# Editing a minibinder against a Martelella head-tail adaptor protein

A tryptophan sits on a strand of the Martelella head-tail adaptor protein, in a site it shares with four arginines and the target's N-terminal segment. Here an 85-residue minibinder is edited against that surface. All structures and outcomes are computed predictions, and real binding may differ.

Target sequence: MQALDPGAFSVRLELLSPVSVSDGQGGAEISYSLVERLWARLEPVSIGFDEEANGSVVRVTHEIWMRARSDLAPGMRLRMGSRNFAINGWRDPDETGRYTVCRTEEVGL

Starting binder: SLEELLRAIEDYADQITLLEQIIADIAEDIRRARAALEAAKGQSKEEFEKAREQLLQLKRIFKKKVRDLKEVMRAYQADVERAAQ

Folding the sequences together gives this model.
Amino acid sequence: MQALDPGAFSVRLELLSPVSVSDGQGGAEISYSLVERLWARLEPVSIGFDEEANGSVVRVTHEIWMRARSDLAPGMRLRMGSRNFAINGWRDPDETGRYTVCRTEEVGL
Amino acid sequence: SLEELLRAIEDYADQITLLEQIIADIAEDIRRARAALEAAKGQSKEEFEKAREQLLQLKRIFKKKVRDLKEVMRAYQADVERAAQ
Repeated sequence: MQALDPGAFSVRLELLSPVSVSDGQGGAEISYSLVERLWARLEPVSIGFDEEANGSVVRVTHEIWMRARSDLAPGMRLRMGSRNFAINGWRDPDETGRYTVCRTEEVGL
Repeated sequence: SLEELLRAIEDYADQITLLEQIIADIAEDIRRARAALEAAKGQSKEEFEKAREQLLQLKRIFKKKVRDLKEVMRAYQADVERAAQ
């Protein structure tokens, strides 16, 4: 197996966990709490368009590389400033236990 | 602002730690690749050439990560000096 080139981990991201918060009307809304700030590498994968009744919607996906971690869970996000990335899955890219790669979709586009 | 500068210093310190971990991992991979190259001397020419190329690729990656670390250390030091003013 060829050695994996980890590349540059030059992007600062915030890992966020979802929290249900009462809306004061008997319901709940999702907010996000900070788990940790981390260095990552963003690799764009695709840019797509969906046709909806309200016009075209842009869908952007990234693979986001980071040092290995075991605390990822469904519903978490990564945030870079005002940009938010929904985490759709993750894997160990080279089976060494050194890295985690998150499959993400940018939200709020 | 001073808050932004102190946050940048923390971010660089985290980045230095990350790069040191990556460099240590690559150094271990180089040690294993050197052993594999030595073992390949008694194998086919194809096996020897594969082992040699793997070692050379790891050395290139190692050198790049050392350069990256030096660059981050310089940025860290510059921000520490600015915070001291």

Along binder helix 1, D11 forms salt bridges with target R12 and R37, D14 with R12, D25 with R67 and R98, and D29 with R98. Between these acidic pairs, binder Q15, L18 and I22 cover target W39, F9 and P6. Helix 2 lies against the target's N-terminal segment.

Each trial edits the best design so far, and its edits carry forward only if the variant scores above that design.

## Trial 1

Q21E+I22M+Q57Y changes both helices. Binder I22 rests on target P6 and F9, while Q21 and Q57 graze target R67 and A3, respectively. The variant scores below the start. It adopts a different pose, with no lasting contact from any new residue. Losing the branched isoleucine may unseat helix 1, though the edits cannot be separated.

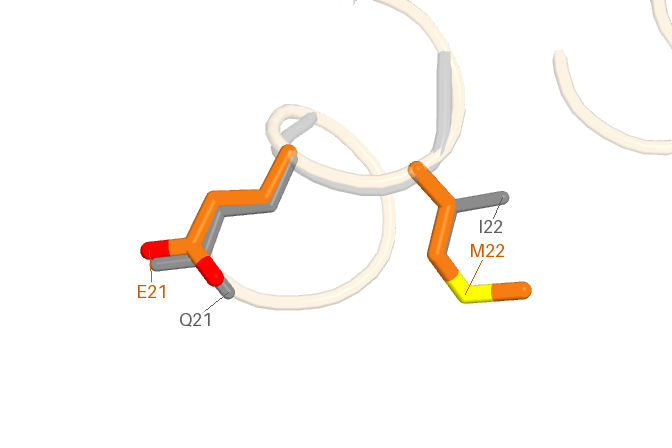
I22M and Q21E, with the old binder overlaid on the new pose, show old side chains in gray and new in orange; target residues, blue in other close-ups, are too distant to draw. Each close-up shows one of several predicted models, with close polar atoms joined by dashes; the text goes by what most predictions agree on, which may be fewer bonds.

## Trial 2

E20Q+Q57Y replaces a helix 1 glutamate with no steady partner and the helix 2 glutamine that grazes target A3. The result is a better predicted binder, and both edits stay. Q20 remains free of the target, and Y57 only brushes target A3 and D5, so the contacts do not explain the gain.

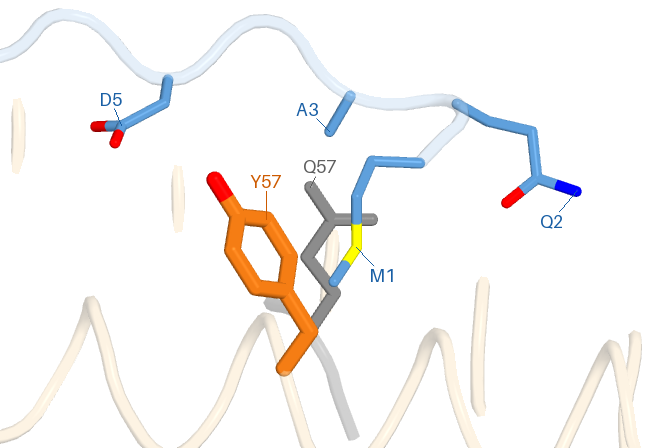
Q57Y is shown with target M1, Q2, A3 and D5.

## Trial 3

Q21D+I26Q alters helix 1, where Q21 now hydrogen-bonds to target R67 and I26 has no steady contact. The variant scores above the best design so far and replaces it. D21 lightly touches target R67, and Q26 target P6. Binder Q15 and Y57 gain hydrogen bonds to the target backbone at F9 and A3, and I61 settles on target D5, although D14 stops packing against target R12. Extra negative charge near an arginine may help seat the helices.

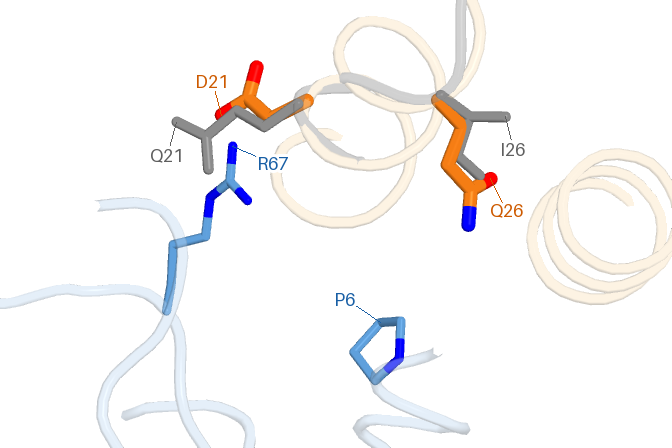
Q21D and I26Q appear with target P6 and R67.

## Trial 4

D11W+D25Q replaces two helix 1 aspartates. D11 pairs with target R12 and R37 and makes a backbone hydrogen bond to target W39, while D25 pairs with target R67 and R98. This is a far worse predicted binder. It cannot be placed reliably, probably because four salt bridges disappear together.

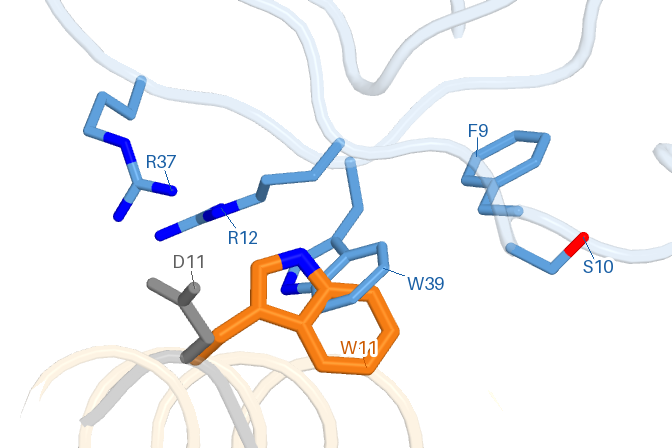
D11W is overlaid on the earlier pose, with target R12, R37 and W39.

## Trial 5

D29S+I61V shortens the binder residues that pair with target R98 and rest on target D5. The variant scores far below the best design so far. S29 hydrogen-bonds to R98 and V61 still meets D5, but binder Q15 and Y57 lose their bonds to the target backbone. A neutral hydroxyl may be a poor substitute for a carboxylate beside arginine.

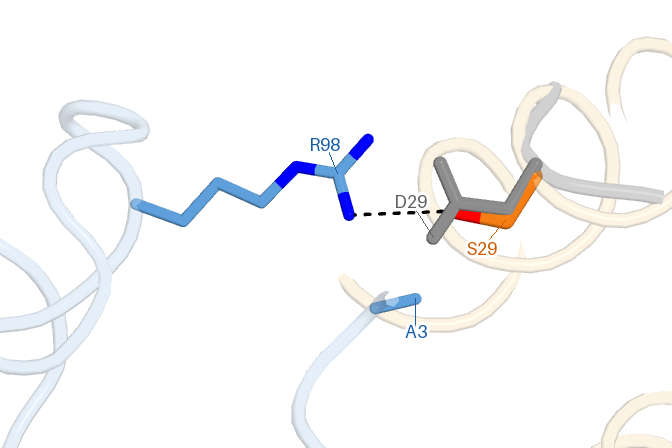
D29S is shown with target A3 and R98.

## Trial 6

In L19W+L55F+I61K, only I61 has a steady partner beforehand, target D5. Predicted binding is far worse. W19 lies against target P6, F55 makes no lasting contact, and K61 merely grazes target L4. Binder D14, I22 and K65 gain packing, but Q15 and Y57 lose their bonds to the target backbone, and binder Q54 leaves target Q2. Lysine may be too flexible and polar to replace the isoleucine.

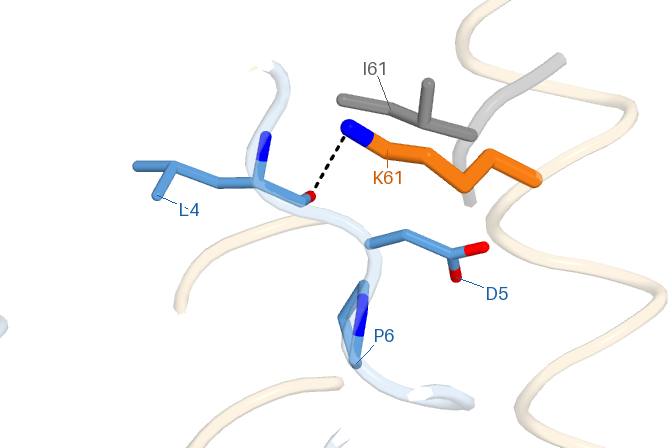
I61K appears with target L4, D5 and P6.

## Trial 7

D25K+Q54M reverses the charge facing target R67 and R98 and replaces the helix 2 glutamine resting on target Q2. The design scores far below the best so far. No dependable pose emerges, plausibly because lysine repels the arginines that aspartate attracts.

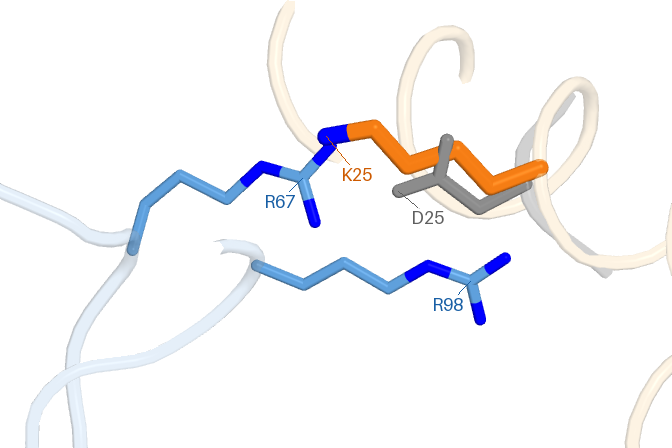
D25K is overlaid on the earlier pose, with target R67 and R98.

## Trial 8

R7Q+Q15P+K63E comes next. Binder R7 lies against target R37 despite their like charges, Q15 touches target W39 and bonds to the F9 backbone, and K63 has no steady partner. The variant is a far worse predicted binder. Its placement is uncertain. Proline is the likeliest cause, since it disrupts helices and cannot donate glutamine's hydrogen bond.

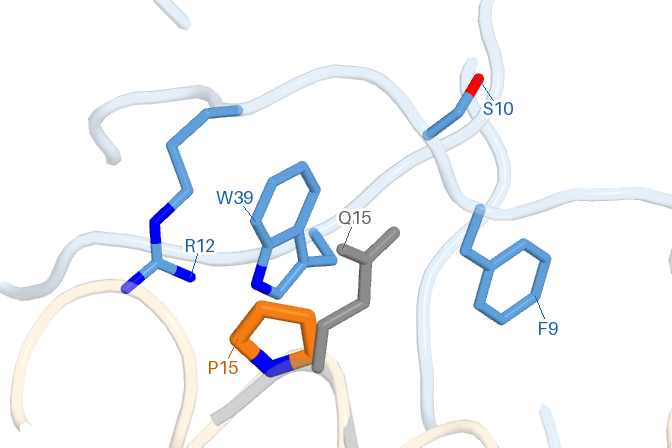
Q15P is superposed on the earlier pose, with target F9, S10, R12 and W39.

## Trial 9

R7E+D25Y+D29E changes three binder residues facing target arginines: R7 by R37, D25 by R67 and R98, and D29 by R98. It scores far below the best design so far. The prediction finds no reliable arrangement. Tyrosine cannot replace the two salt bridges of D25, which may outweigh any benefit from an acid at position 7.

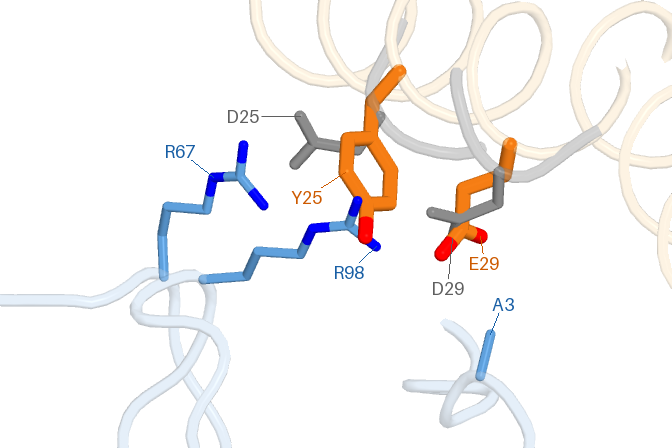
D25Y and D29E are overlaid on the earlier pose, with target A3, R67 and R98.

## Trial 10

D14Y+I22A+Q54H edits the binder's salt bridge to target R12 and its packing against target F9 and Q2. A far worse predicted binder results. With no trustworthy pose, the cause is unclear, though losing both a charge and hydrophobic bulk could loosen helix 1.

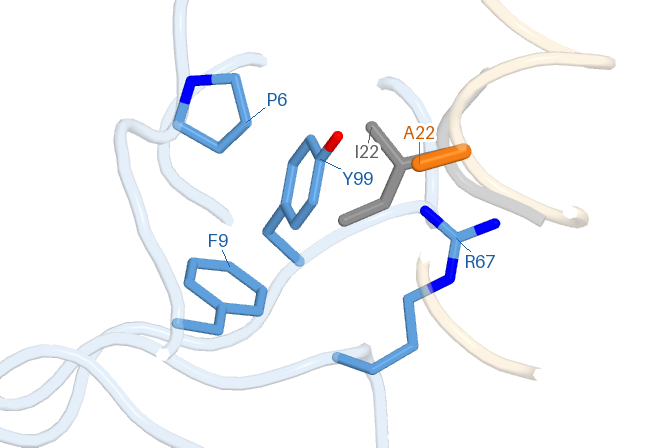
I22A is superposed on the earlier pose, with target P6, F9, R67 and Y99.

## Trial 11

D11W+D14Y puts aromatic rings in place of both aspartates paired with target R12, one of which also reaches target R37 and W39. The variant scores far below the best design so far. It has no dependable placement, suggesting that rings, although able to stack on arginine, cannot replace charge pairing here.

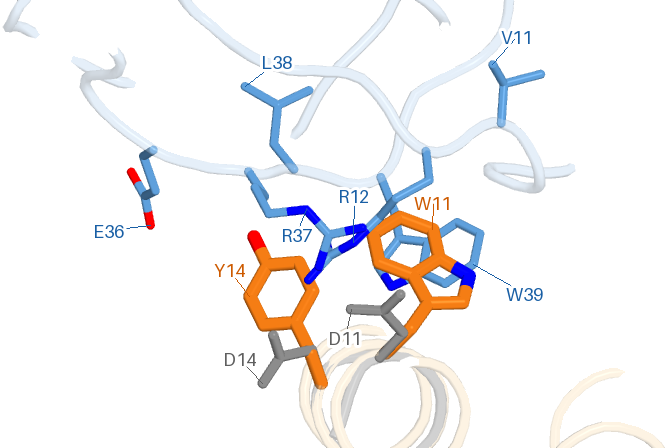
D11W and D14Y are overlaid on the earlier pose, with target R12, R37 and W39.

## Trial 12

R7D+D11V+Y57G changes both binder neighbors of target R37, plus the tyrosine that touches target Q2 and bonds to the A3 backbone. Predicted binding is far worse. V11 retains the backbone hydrogen bond to target W39 and packs against it, but forms no salt bridges. D7 and G57 lack steady contacts, and binder Q54 leaves Q2 as binder L58 meets A3. The new packing apparently cannot offset these losses.

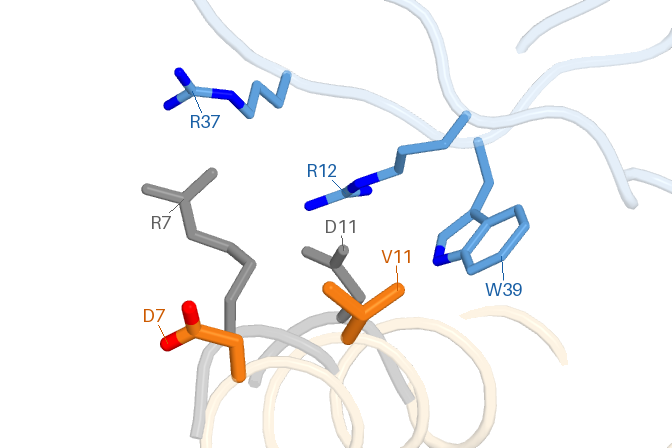
D11V and R7D appear with target R12, R37 and W39.

## Trial 13

D14W+Y57V replaces a binder acid paired with target R12 and the ring beside target Q2 and A3. This design scores far below the best so far. Its pose is unresolved, and either the lost salt bridge or valine's shorter reach could be responsible.

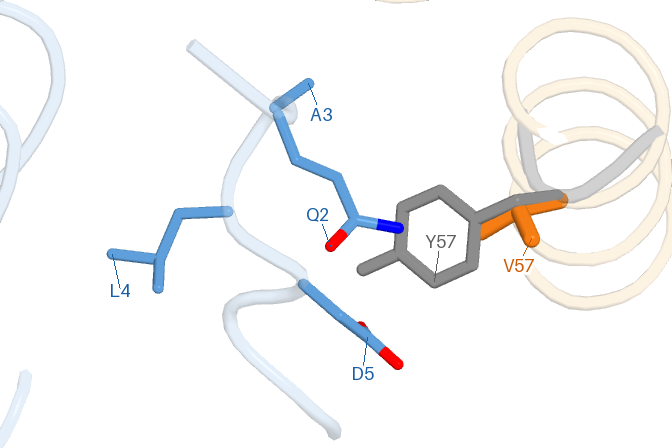
Y57V is superposed on the earlier pose, with target Q2, A3, L4 and D5.

## Trial 14

D29I+I61H revisits the binder's partners for target R98 and D5. The variant is a far worse predicted binder. I29 has no steady contact, and H61 rests on target P6. Binder D14 regains packing, but Q15 and K65 lose bonds to the target backbone at F9 and G7, and Q54 leaves target Q2. As in trial 5, the missing salt bridge is a plausible cause, inseparable from the change at 61.

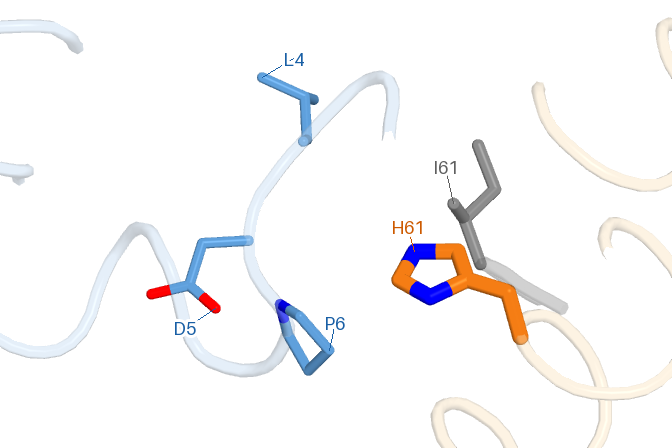
I61H is shown with target L4, D5 and P6.

## Trial 15

R7E+Q15R reverses the charge beside target R37 and lengthens the side chain touching target F9 and W39. It scores below the best design so far. E7 forms a salt bridge with R37, and R15 keeps glutamine's contacts while adding target S10. However, binder I22 leaves F9 and Y57 loses its bond to target A3. The local gains may come at the expense of fit elsewhere.

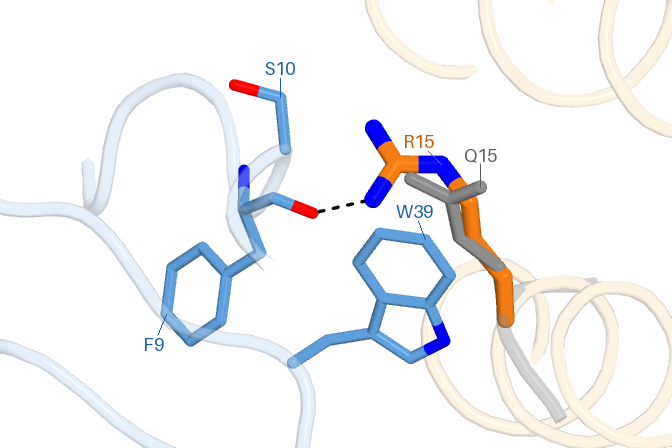
Q15R appears with target F9, S10 and W39.

## Trial 16

L18W+D68M enlarges the leucine lying against target F9, W39 and R67 and replaces a helix 2 aspartate with no steady partner. The result scores far below the best design so far. W18 keeps the same neighbors and M68 skims target F9 and S10, but binder Q15 loses its bond to F9 and Q54 leaves target Q2. Tryptophan may be too bulky for this central position.

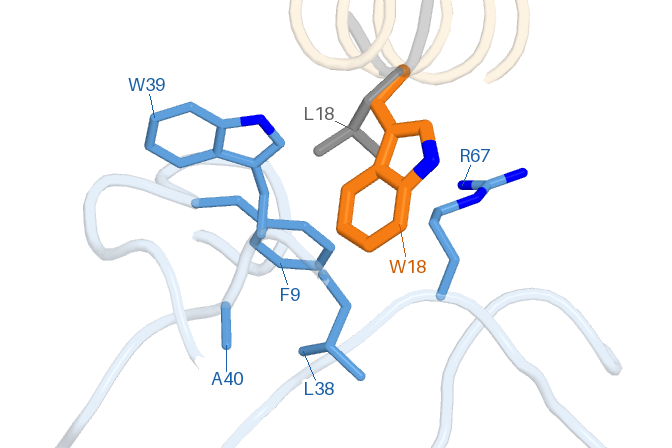
L18W is shown with target F9, W39 and R67.

## Trial 17

Q15R+I61A changes the glutamine at target F9 and W39 and the isoleucine on target D5. This is a worse predicted binder. R15 preserves both contacts, but A61 makes none that last, and binder Q54 and Y57 lose their holds on target Q2 and A3. Alanine may leave helix 2 poorly supported, while arginine may again be unwelcome on an already positive surface.

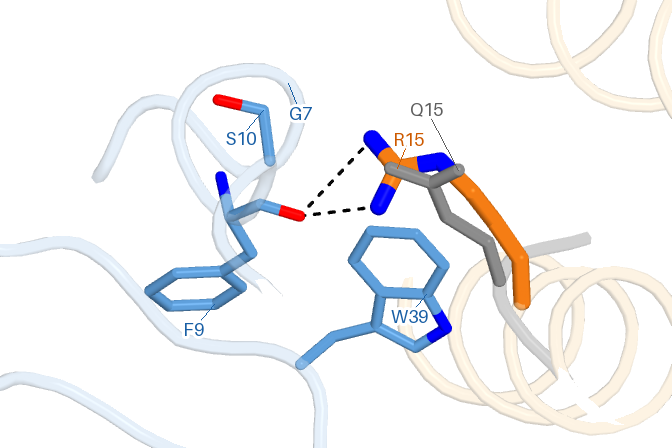
Q15R is drawn with target G7, F9, S10 and W39.

## Trial 18

In L19W+K65H+V66T, binder K65 hydrogen-bonds to the backbone of target G7, while L19 and V66 have no steady contacts. The variant scores above the best design so far, and all three edits stay. W19 covers target P6 and G7, H65 meets target D5 and P6, and T66 remains free. Binder I22 gains packing against target P6 and R67, and D14 against target R12. This seems to outweigh losing the Q54 contact and the bonds from Q15 and Y57 to the target backbone. Rings suit proline's nonpolar surface, but W19 also appears in trial 6, so any benefit probably depends on the accompanying edits.

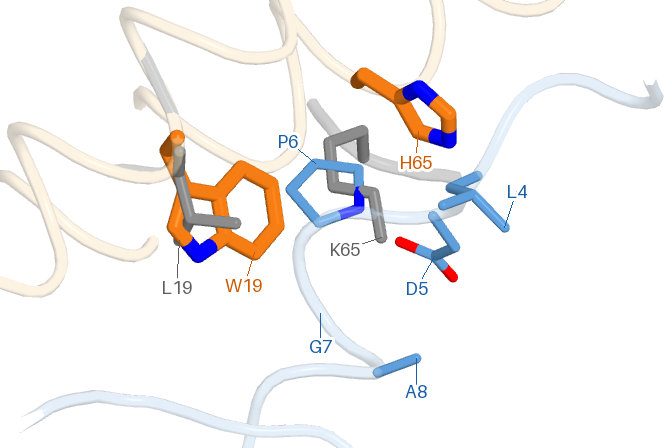
K65H and L19W appear with target L4, D5, P6, G7 and A8.

## Trial 19

L18Y+Y57T replaces the leucine now resting on target F9 and R67 and the tyrosine now hydrogen-bonded to target Q2. The design is a far worse predicted binder. No reliable pose is found. A ring at 18 may crowd the interface, as suspected in trial 16, and threonine may fall short of Q2.

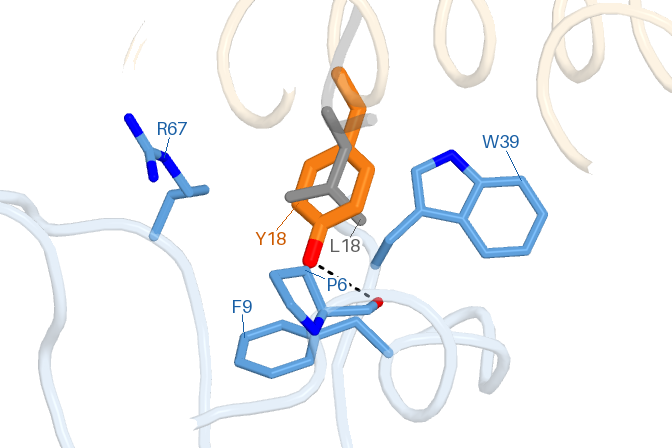
L18Y is overlaid on the earlier pose, with target P6, F9, W39 and R67.

## What the target wants

The best design overall comes from trial 18 and carries E20Q+Q57Y, Q21D+I26Q and L19W+K65H+V66T. It scores far above the start, with a confidently predicted interface.

Final binder: SLEELLRAIEDYADQITLWQDIIADQAEDIRRARAALEAAKGQSKEEFEKAREQLLYLKRIFKKHTRDLKEVMRAYQADVERAAQ

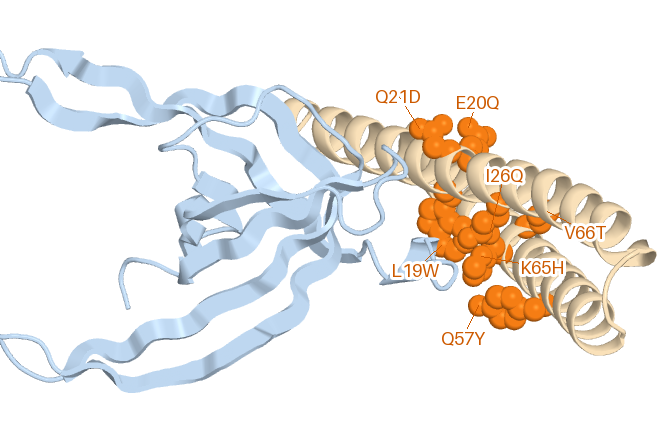
The final complex shows the target in pale blue and the binder in pale orange, with side chains that differ from the start as orange spheres.

The predictions favor a helix with acids on either side of a snug hydrophobic center. Binder D11 and D14 engage the target's R12 and R37 patch, and D25 and D29 its R67 and R98 patch. Between them, the favored binder residues are neutral Q15 on target W39 and medium-sized aliphatic L18 and I22 around target F9.

Along the target's N-terminal segment, the predictions favor binder rings W19 and H65 around target P6, isoleucine at 61 against target A3, and hydrogen bonds from binder Y57 to target Q2 and from binder Q26 to the target L4 backbone.

They disfavor removing the four aspartates, placing large rings at binder position 18, putting proline or arginine at 15, shrinking Y57, or replacing I22 or I61. Because every trial combines edits, these preferences are inferences, and a new contact must always be weighed against those lost elsewhere.